# Editing a minibinder against a Bacillales cupin domain-containing protein

The target is a cupin domain-containing protein from Bacillales.

Target sequence: MIDATDKIRMGCMHVDAGGIVGYHQASVSQLFAVVAGEGVVKGKEDKEYRIKAGYAAYWEAGEWHETRTEAGLTAIVIEGVALNIKMKEEE

Starting binder sequence: MKILKLDEKEFEFIALAVIDYLIREVLRILPELKKKDGDEEYDERYEAAIRVAQFFIDSKRKGGGLDGLIKLLKVASKLLKKVEKIFKKKKR

Here is the predicted structure of the unmutated complex.
């Protein structure tokens, strides 16, 4: 369940093949939940993480982030000033 | 950064929440579109907003699980972008 203390903005993002998604530095916390396709996400570290339908990336406010996709993807985007994610994390 | 795995029910819940949010946003701006100046594009934006809301309602009735919700989200996102462009372009 998502628990936010301020404004929440929600949307759906469609990224064509070869596209890059995300703003370089998050001004608020963001959940990027992939519902179709696949891509690669990275944060402030060099390590990249593959992400595909069924998975989500979560960045806190202030974190550097980038998502890219070779074949395209569709994702749900949820943002909030103090977004607090209470979902079970992947281990 | 965290990587989360969401099961199908969690994705459905999030997708439905986003769809509900988008419908509420459309309904929130409807009165502003209707009562603002007599611009011809005002009627188009009002009609677009109604069509988006109606499309969500019709698609939710059909069901279709996660695949149906993904199709709905894709269409809704395109329509909302068109509505936003029309709204911002009324003073061109």
């Amino acid at each position: 369940m998502i628990d936010a203390t301020d404004k929440i903005r929600m949307g759906c993002m469609h990224v064509d093949a070869g596209g890059i998604v995300g703003y370089h530095q998050a001004s608020v916390s963001q959940l990027f939940a992939v519902v179709a396709g696949e891509g690669v996400v990275k944060g402030k570290e060099d390590k990249e993480y593959r992400i595909k339908a069924g998975y989500a990336a979560y960045w806190e406010a202030g974190e550097w982030h980038e998502t890219r996709t070779e074949a395209g993807l569709t994702a749900i985007v949820i943002e909030g000033v103090a977004l607090n994610i209470k979902m079970k994390e992947e281990e | 950064m965290k990587i989360l795995k969401l099961d199908e029910k969690e994705f459905e819940f999030i997708a439905l929440a986003v769809i509900d949010y988008l419908i509420r946003e459309v309904l929130r701006i409807l009165p502003e579109l209707k009562k603002k100046d007599g611009d011809e594009e005002y009627d188009e934006r009002y009609e677009a907003a109604i069509r988006v809301a109606q499309f969500f309602i019709d698609s939710k009735r059909k069901g279709g699980g996660l695949d149906g919700l993904i199709k709905l989200l894709k269409v809704a996102s395109k329509l909302l972008k068109k509505v936003e462009k029309i709204f911002k372009k009324k003073k061109r």

All structures and outcomes here are computed predictions, and none has been checked by experiment.

## The binder's strand and first helix

What happens with L4Y, which puts an aromatic ring on the binder's N-terminal strand?

Prediction: The modelled interaction gets stronger, and L4Y is carried forward. Leucine's only steady contact is a backbone hydrogen bond with target A56. Tyrosine keeps that bond and also lies against target Y58, I85, M87, K88 and E89, while neighbouring binder I3 gains a backbone hydrogen bond with target E90. The larger side chain probably helps by bridging a target strand and the target's C-terminal loop.

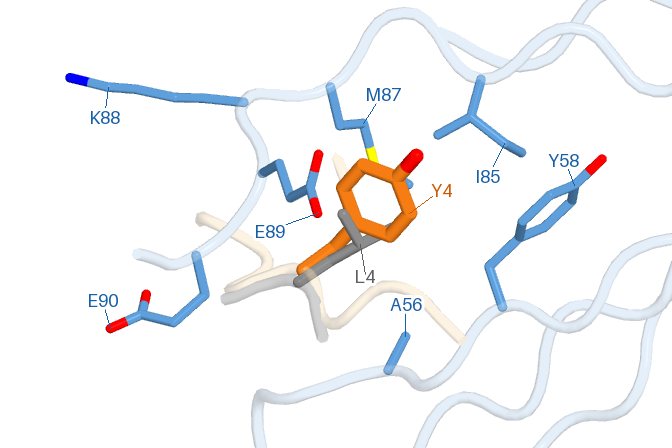
L4Y is shown with the old side chain in gray, the new one in orange, and target residues including A56, Y58, I85 and M87 in blue. Throughout, dashed lines are the polar contacts of just the one model drawn; only those that persist from model to model count as bonds in the text.

What about A49Y in the binder's second helix, together with R92Q at its C-terminus?

Prediction: The pair is predicted to be tolerated, with no real gain, so neither edit is kept. Neither position makes steady contact with the target before or after, which may be why an added ring and a lost charge matter so little.

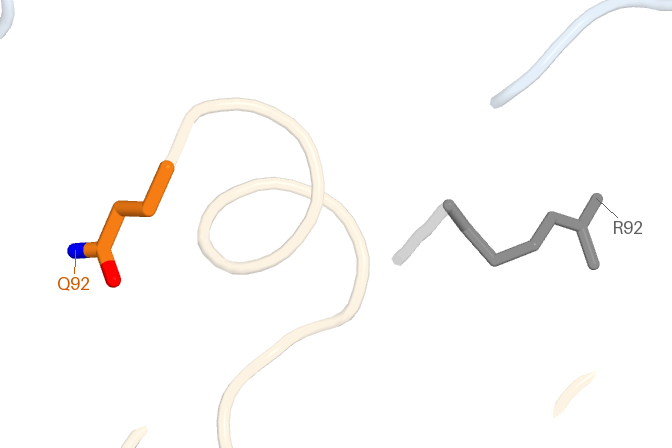
R92Q is shown with the old binder laid onto the new pose and no target residue near enough to draw.

How does the binder respond to F11Q in its first helix, plus R92Y?

Prediction: Predicted binding is stronger, and this candidate becomes the best design so far. Phenylalanine rests on target V35, whereas the polar, more flexible glutamine meets target G54. Binder L6 picks up target G54 and Y55, and binder K5 gains a backbone hydrogen bond with target K88. Removing the ring may let the strand settle more closely. Binder Y92 has no steady target contact, but its contribution cannot be separated out.

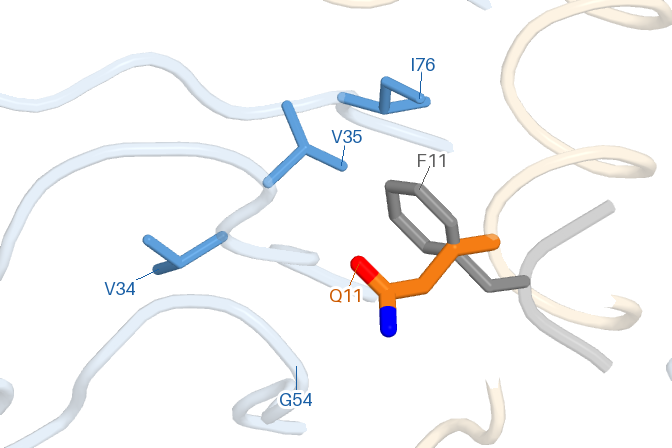
F11Q is shown beside target V34, V35, G54 and I76.

Does K2R, which swaps one positive side chain for another on the binder's strand, make a difference?

Prediction: The modelled interaction is about the same, and the edit is set aside. Arginine keeps lysine's backbone hydrogen bond with target Y58 and its contact with target E89. It adds packing against that tyrosine and a salt bridge to target E60. Charge pairs at a surface compete with water, which could explain why the new one brings no clear benefit.

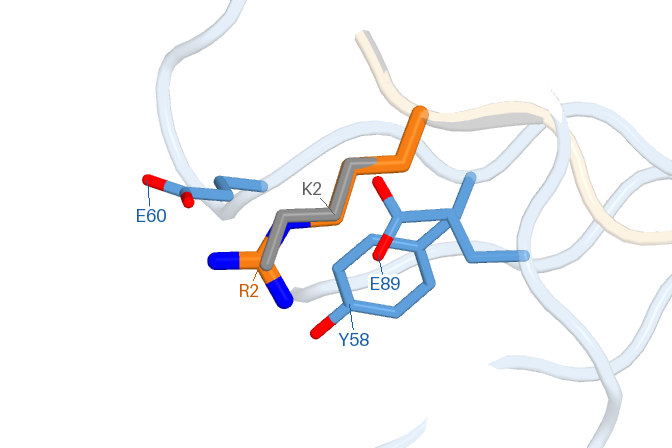
K2R is shown with target Y58, E60 and E89.

## The helical face

What does A76L, a larger hydrophobic side chain in the binder's third helix, do?

Prediction: It is predicted to be harmless but no improvement, and alanine stays. Alanine only grazes target C12, and leucine finds no steady partner, while binder S77 loses its hydrogen bond and packing with target H14. The extra bulk apparently does not reach useful surface.

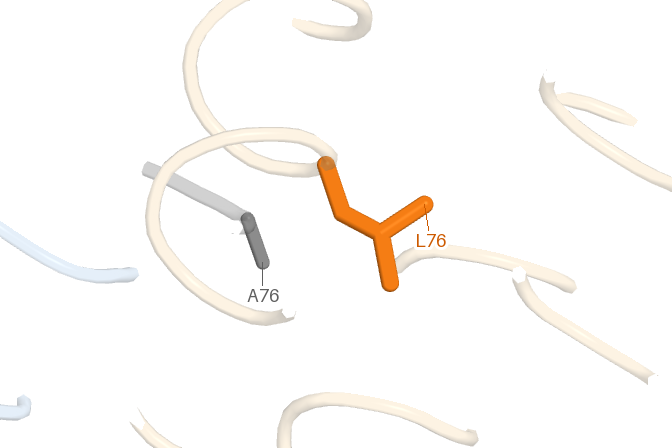
A76L is shown with the old binder overlaid on the new pose and no target residue within drawing range.

What if E10Q removes a negative charge from the binder's first helix?

Prediction: Predicted binding is essentially unchanged, so the best design so far stands. Glutamate touches target M1 and M87, and the similarly sized glutamine keeps only the first of these. The charge seems to count for little here.

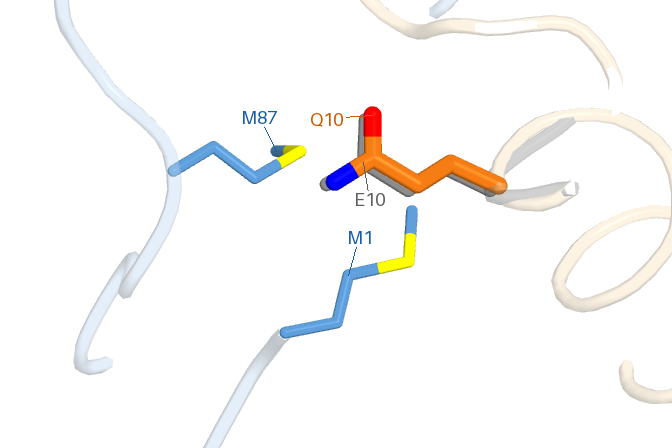
E10Q is shown next to target M1 and M87.

How do E10T and V26T in the first helix fare alongside I70V in the third?

Prediction: Together they are predicted to be damaging, and all are dropped. Binder T10 forms a hydrogen bond to the backbone of target M1, while the shorter binder V70 keeps target V35 but loses A36. Binder position 26 has no steady target contact in either form. The whole binder shifts, losing the bond from its K5 to target K88 and contacts with target G11 and R9. This candidate cannot show which edit is responsible.

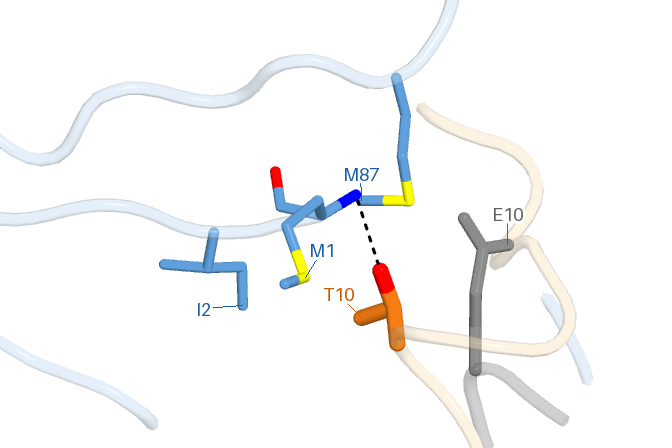
E10T is shown with target M1, I2 and M87.

What comes of shrinking one helical side chain with Q11S and enlarging another with L73F?

Prediction: The modelled interaction gets weaker, and neither edit is kept. Serine gives up glutamine's contact with target G54. Binder L73 sits on target C12 and I76, whereas phenylalanine leaves I76 and spreads across C12, H14, V35 and T74. Meanwhile the binder's strand loses its hydrogen bond to target K88 and the packing of its L6 on target Y55 and A56. A looser strand may outweigh whatever the ring gains.

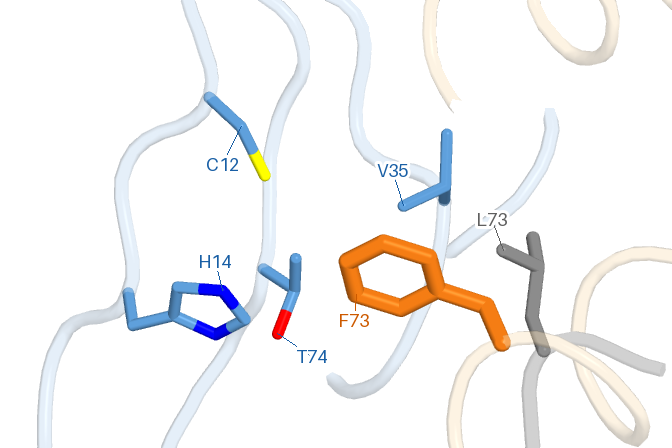
L73F is shown with target C12, H14, V35 and T74, with the old binder laid onto the new pose.

## Strand and helices together

What happens when K2R returns, joined by I14L in the first helix and F56V in the second?

Prediction: This combination is predicted to be advantageous, and all three edits enter the best design so far. Binder R2 adds packing against target Y58. Binder L14 keeps isoleucine's contact with target M1 but loses I76, and binder position 56 stays off the interface. Since K2R alone made little difference, the gain probably involves the other edits or the combination. The contacts, several of which are lost, do not explain it.

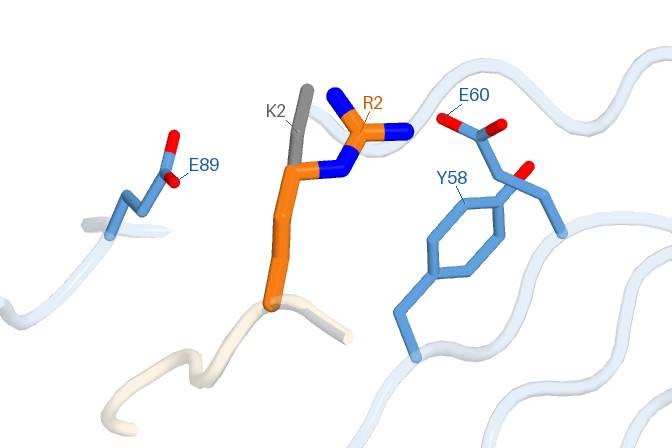
K2R is shown in this candidate with target Y58, E60 and E89.

What is the effect of Y4F, which removes a hydroxyl on the strand, with K74D, which reverses a charge in the third helix?

Prediction: Predicted binding is much weaker, and the candidate is discarded. Binder F4 keeps all of tyrosine's partners. Binder D74, however, loses lysine's contact with target T74, and the helices also let go of contacts with target G11, R9 and V35. That casts suspicion on the short, negative aspartate, although a role for the missing hydroxyl cannot be excluded.

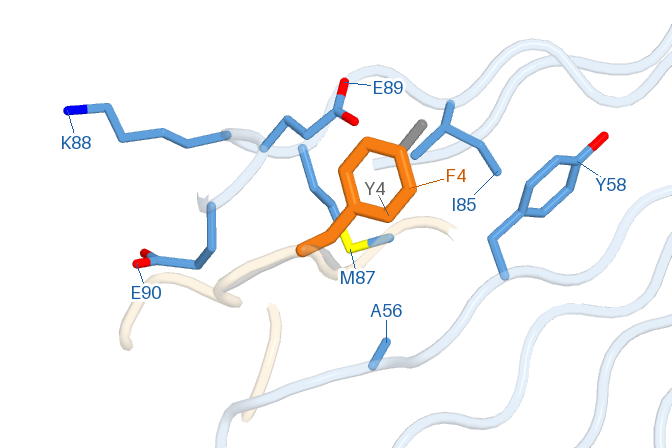
Y4F is shown among target residues including A56, Y58, I85, M87 and E89.

How does I3F on the strand do in company with E10T and V18T in the first helix?

Prediction: The trio is predicted to be helpful and is carried forward. Binder F3 keeps isoleucine's contacts with target Y49 and A57 and its backbone bond with target E90, and it now reaches target V41. A ring plausibly covers this hydrophobic patch more fully. The threonines keep their predecessors' partners, binder T10 on target M1 and binder T18 on target M10 and G11. Binder L6 also gains target A33, and binder Q11 meets target V35. The credit belongs to the three edits as a set.

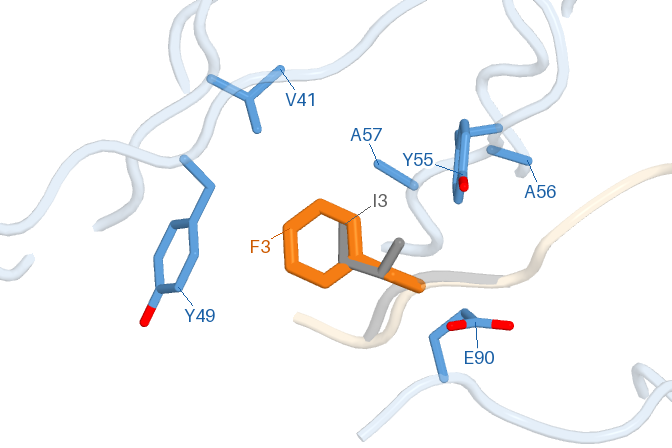
I3F is shown with target V41, Y49, Y55, A56, A57 and E90.

## Behind the interface and along the third helix

What does V26T, in the binder's first helix, do by itself?

Prediction: It is predicted to be harmful, so valine stays. Neither side chain steadily touches the target, and the contacts offer no explanation. Replacing a methyl group with a hydroxyl might disturb the binder's own packing. The result also makes V26T a plausible contributor to the earlier setback with E10T and I70V.

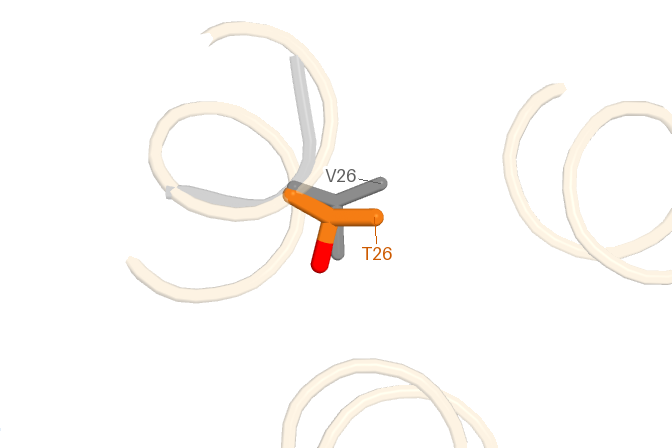
V26T is shown with no target residue close enough to draw.

And R45K, in the binder's second helix?

Prediction: The modelled interaction holds level, and the edit is not adopted. Both side chains are positive and neither has a steady target partner, so the target probably sees much the same binder.

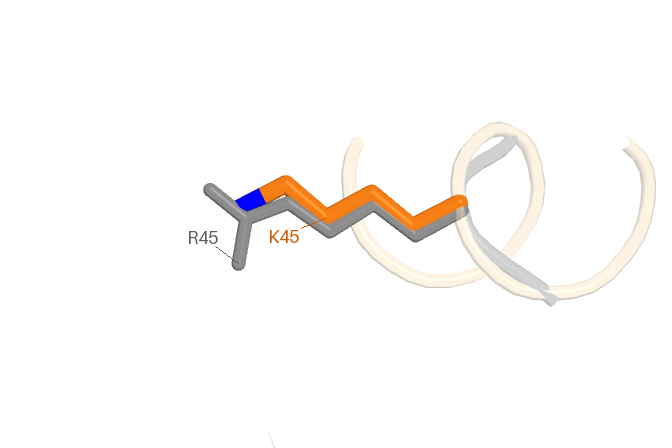
R45K is shown without target residues, as none lies close enough.

What follows from K35R in a binder loop, paired with I70V?

Prediction: The pair is predicted to be tolerated, leaving the best design so far in place. Binder position 35 stays off the interface. Binder V70 retains isoleucine's contact with target V35 and adds target T74, suggesting that either branched hydrophobic side chain can serve here.

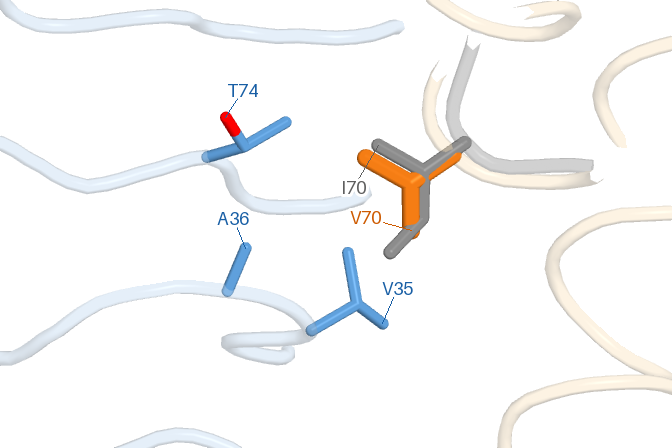
I70V is shown with target V35, A36 and T74.

## The strand pairing and its helical flanks

What happens with Y4S on the strand and I70G and K74W in the third helix?

Prediction: The modelled interaction gets far weaker, and the edits are rejected. The binder can no longer be placed reliably on the target, so there are no new contacts to interpret. Serine removes the ring that lay between target Y58 and the C-terminal loop, glycine removes the side chain that covered target V35, and bulky tryptophan replaces a lysine that touched target H14 and T74. Any of these could contribute.

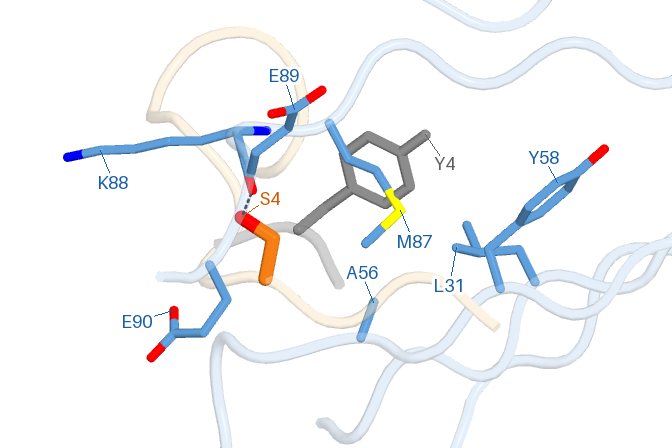
Y4S is shown with target residues including L31, A56, Y58 and M87.

How does the binder take K5V on the strand, with Q11W and F13I in the first helix?

Prediction: Predicted binding is weaker, and nothing is carried forward. Binder V5 keeps target Y55 and E90 and restores the backbone bond to K88. Binder W11 touches target V35 just as glutamine does, while binder I13 only brushes target M1, where phenylalanine sat firmly. On the strand, binder R2, Y4 and L6 lose packing with target E89, K88 and A56, respectively. Those losses may outweigh new helix contacts, though no single edit can be blamed.

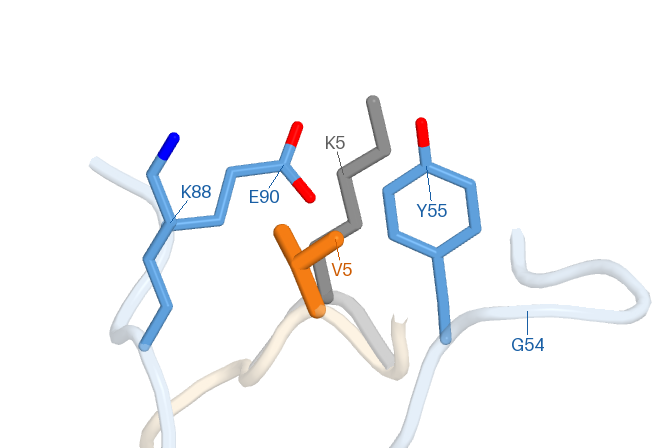
K5V is shown with target G54, Y55, K88 and E90.

What about F3Y on the strand, L22A in the first helix and S77R in the third?

Prediction: The set is predicted to be very damaging and is dropped. Binder Y3 leaves target V41 and A57 for I51 and Y55, and forms a hydrogen bond to the backbone of target R50. Binder A22 loses leucine's faint contact with target M10 and G11, and binder R77 leans on target H14 where serine grazed C12. The binder shifts, losing contacts with target A33, V35 and M10. Either the new hydroxyl or the long arginine could be drawing it out of position.

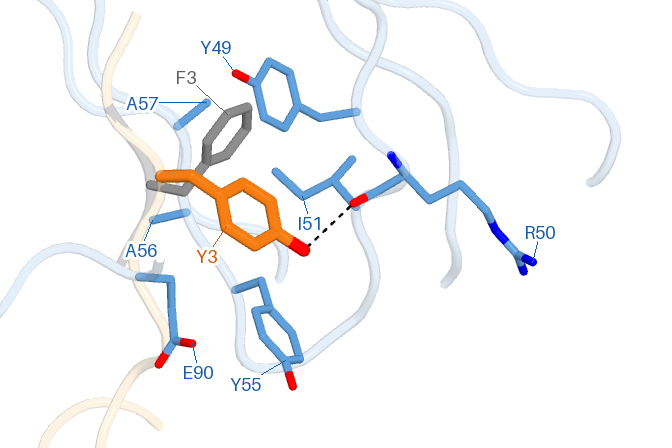
F3Y is shown with target residues including Y49, R50, I51, Y55 and A57.

What do F13D and L22S in the first helix do, combined with E40P in the second?

Prediction: They are predicted to be harmless overall, but offer no advance and are not kept. Binder D13 retains only a trace of phenylalanine's contact with target M1, binder S22 is as marginal near target M10 as leucine was, and binder position 40 has no steady partner. Binder S77 and K81 gain hydrogen bonds to the backbone of target C12, which may offset the lost packing.

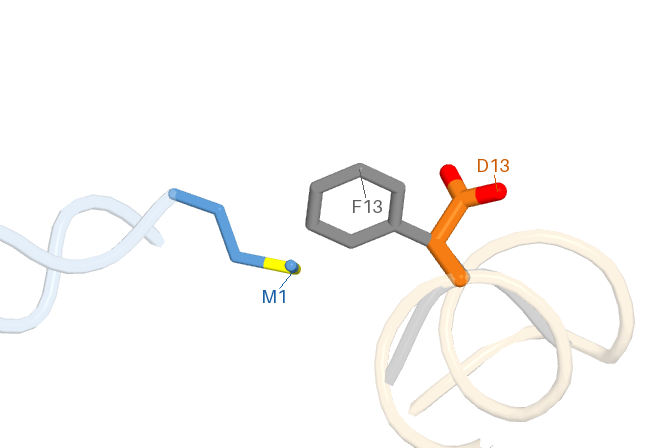
F13D is shown beside target M1.

What results from M1L and R2D at the binder's N-terminus, with Y21R in the first helix?

Prediction: Predicted binding is far weaker, and the best design so far stands. Binder L1 keeps target W59 but trades V41 and K42 for Y49. Binder D2 keeps the backbone bond with target Y58, loses arginine's packing and brings a negative charge close to target E60. Binder R21 keeps target M10 but exchanges R9 for T5 and the backbone of I8. The strand also loses contacts along target K88 to E90. Charge repulsion is a likely contributor, though it is not tested alone.

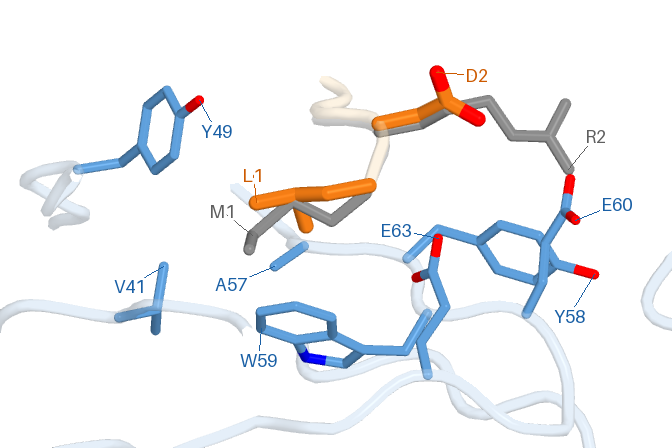
M1L and R2D are shown with target residues including V41, Y49, Y58, W59 and E60.

## The whole interface

The best design overall comes from the I3F, E10T and V18T candidate, which also inherits K2R, L4Y, F11Q, I14L, F56V and R92Y. Its predicted binding is far stronger than that of the starting design, and its interface is modelled with confidence.

Final binder sequence: MRFYKLDEKTQEFLALATIDYLIREVLRILPELKKKDGDEEYDERYEAAIRVAQFVIDSKRKGGGLDGLIKLLKVASKLLKKVEKIFKKKKY

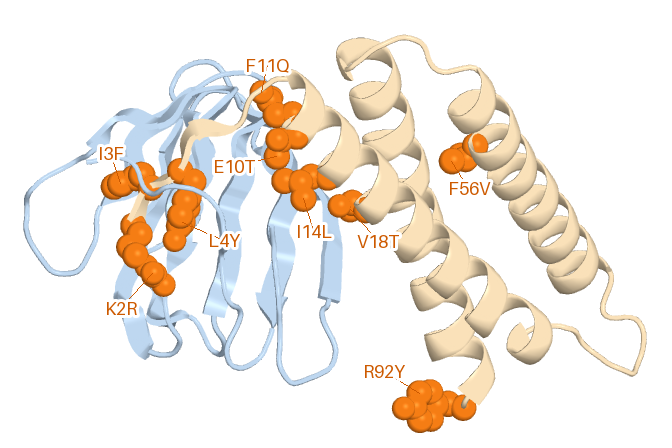
The final complex is shown with the target in pale blue, the binder in pale orange and side chains that differ from the start as orange spheres.

The predictions favor a binder strand whose positions 2, 4 and 6 form backbone hydrogen bonds with target Y58, A56 and G54, while position 3 bonds to target E90. Tyrosine at binder position 4, reaching from target Y58 to the C-terminal loop, is the one gain traced to a single edit. Around it, the favored design has methionine at 1 against target W59, lysine or arginine at 2, phenylalanine at 3 over target V41, Y49 and A57, and leucine at 6 against target A33 and M87.

The helices supply the rest. Binder Q11 and I70 meet target V35, with valine also tolerated at 70. Binder T18 and Y21 cover target R9 to G11, binder L73 sits on target C12 and I76, and binder K74 reaches target H14 and T74. Binder position 10 accepts several polar side chains.

The predictions argue against threonine at binder position 26, even though it lies off the interface. Less certainly, because these edits come in groups, they disfavor aspartate at binder position 2 or 74, tyrosine at 3, serine or tryptophan at 11, and very small residues at 4 and 70. They also tend not to reward extra helix contacts that come with a shifted binder or a loosened strand.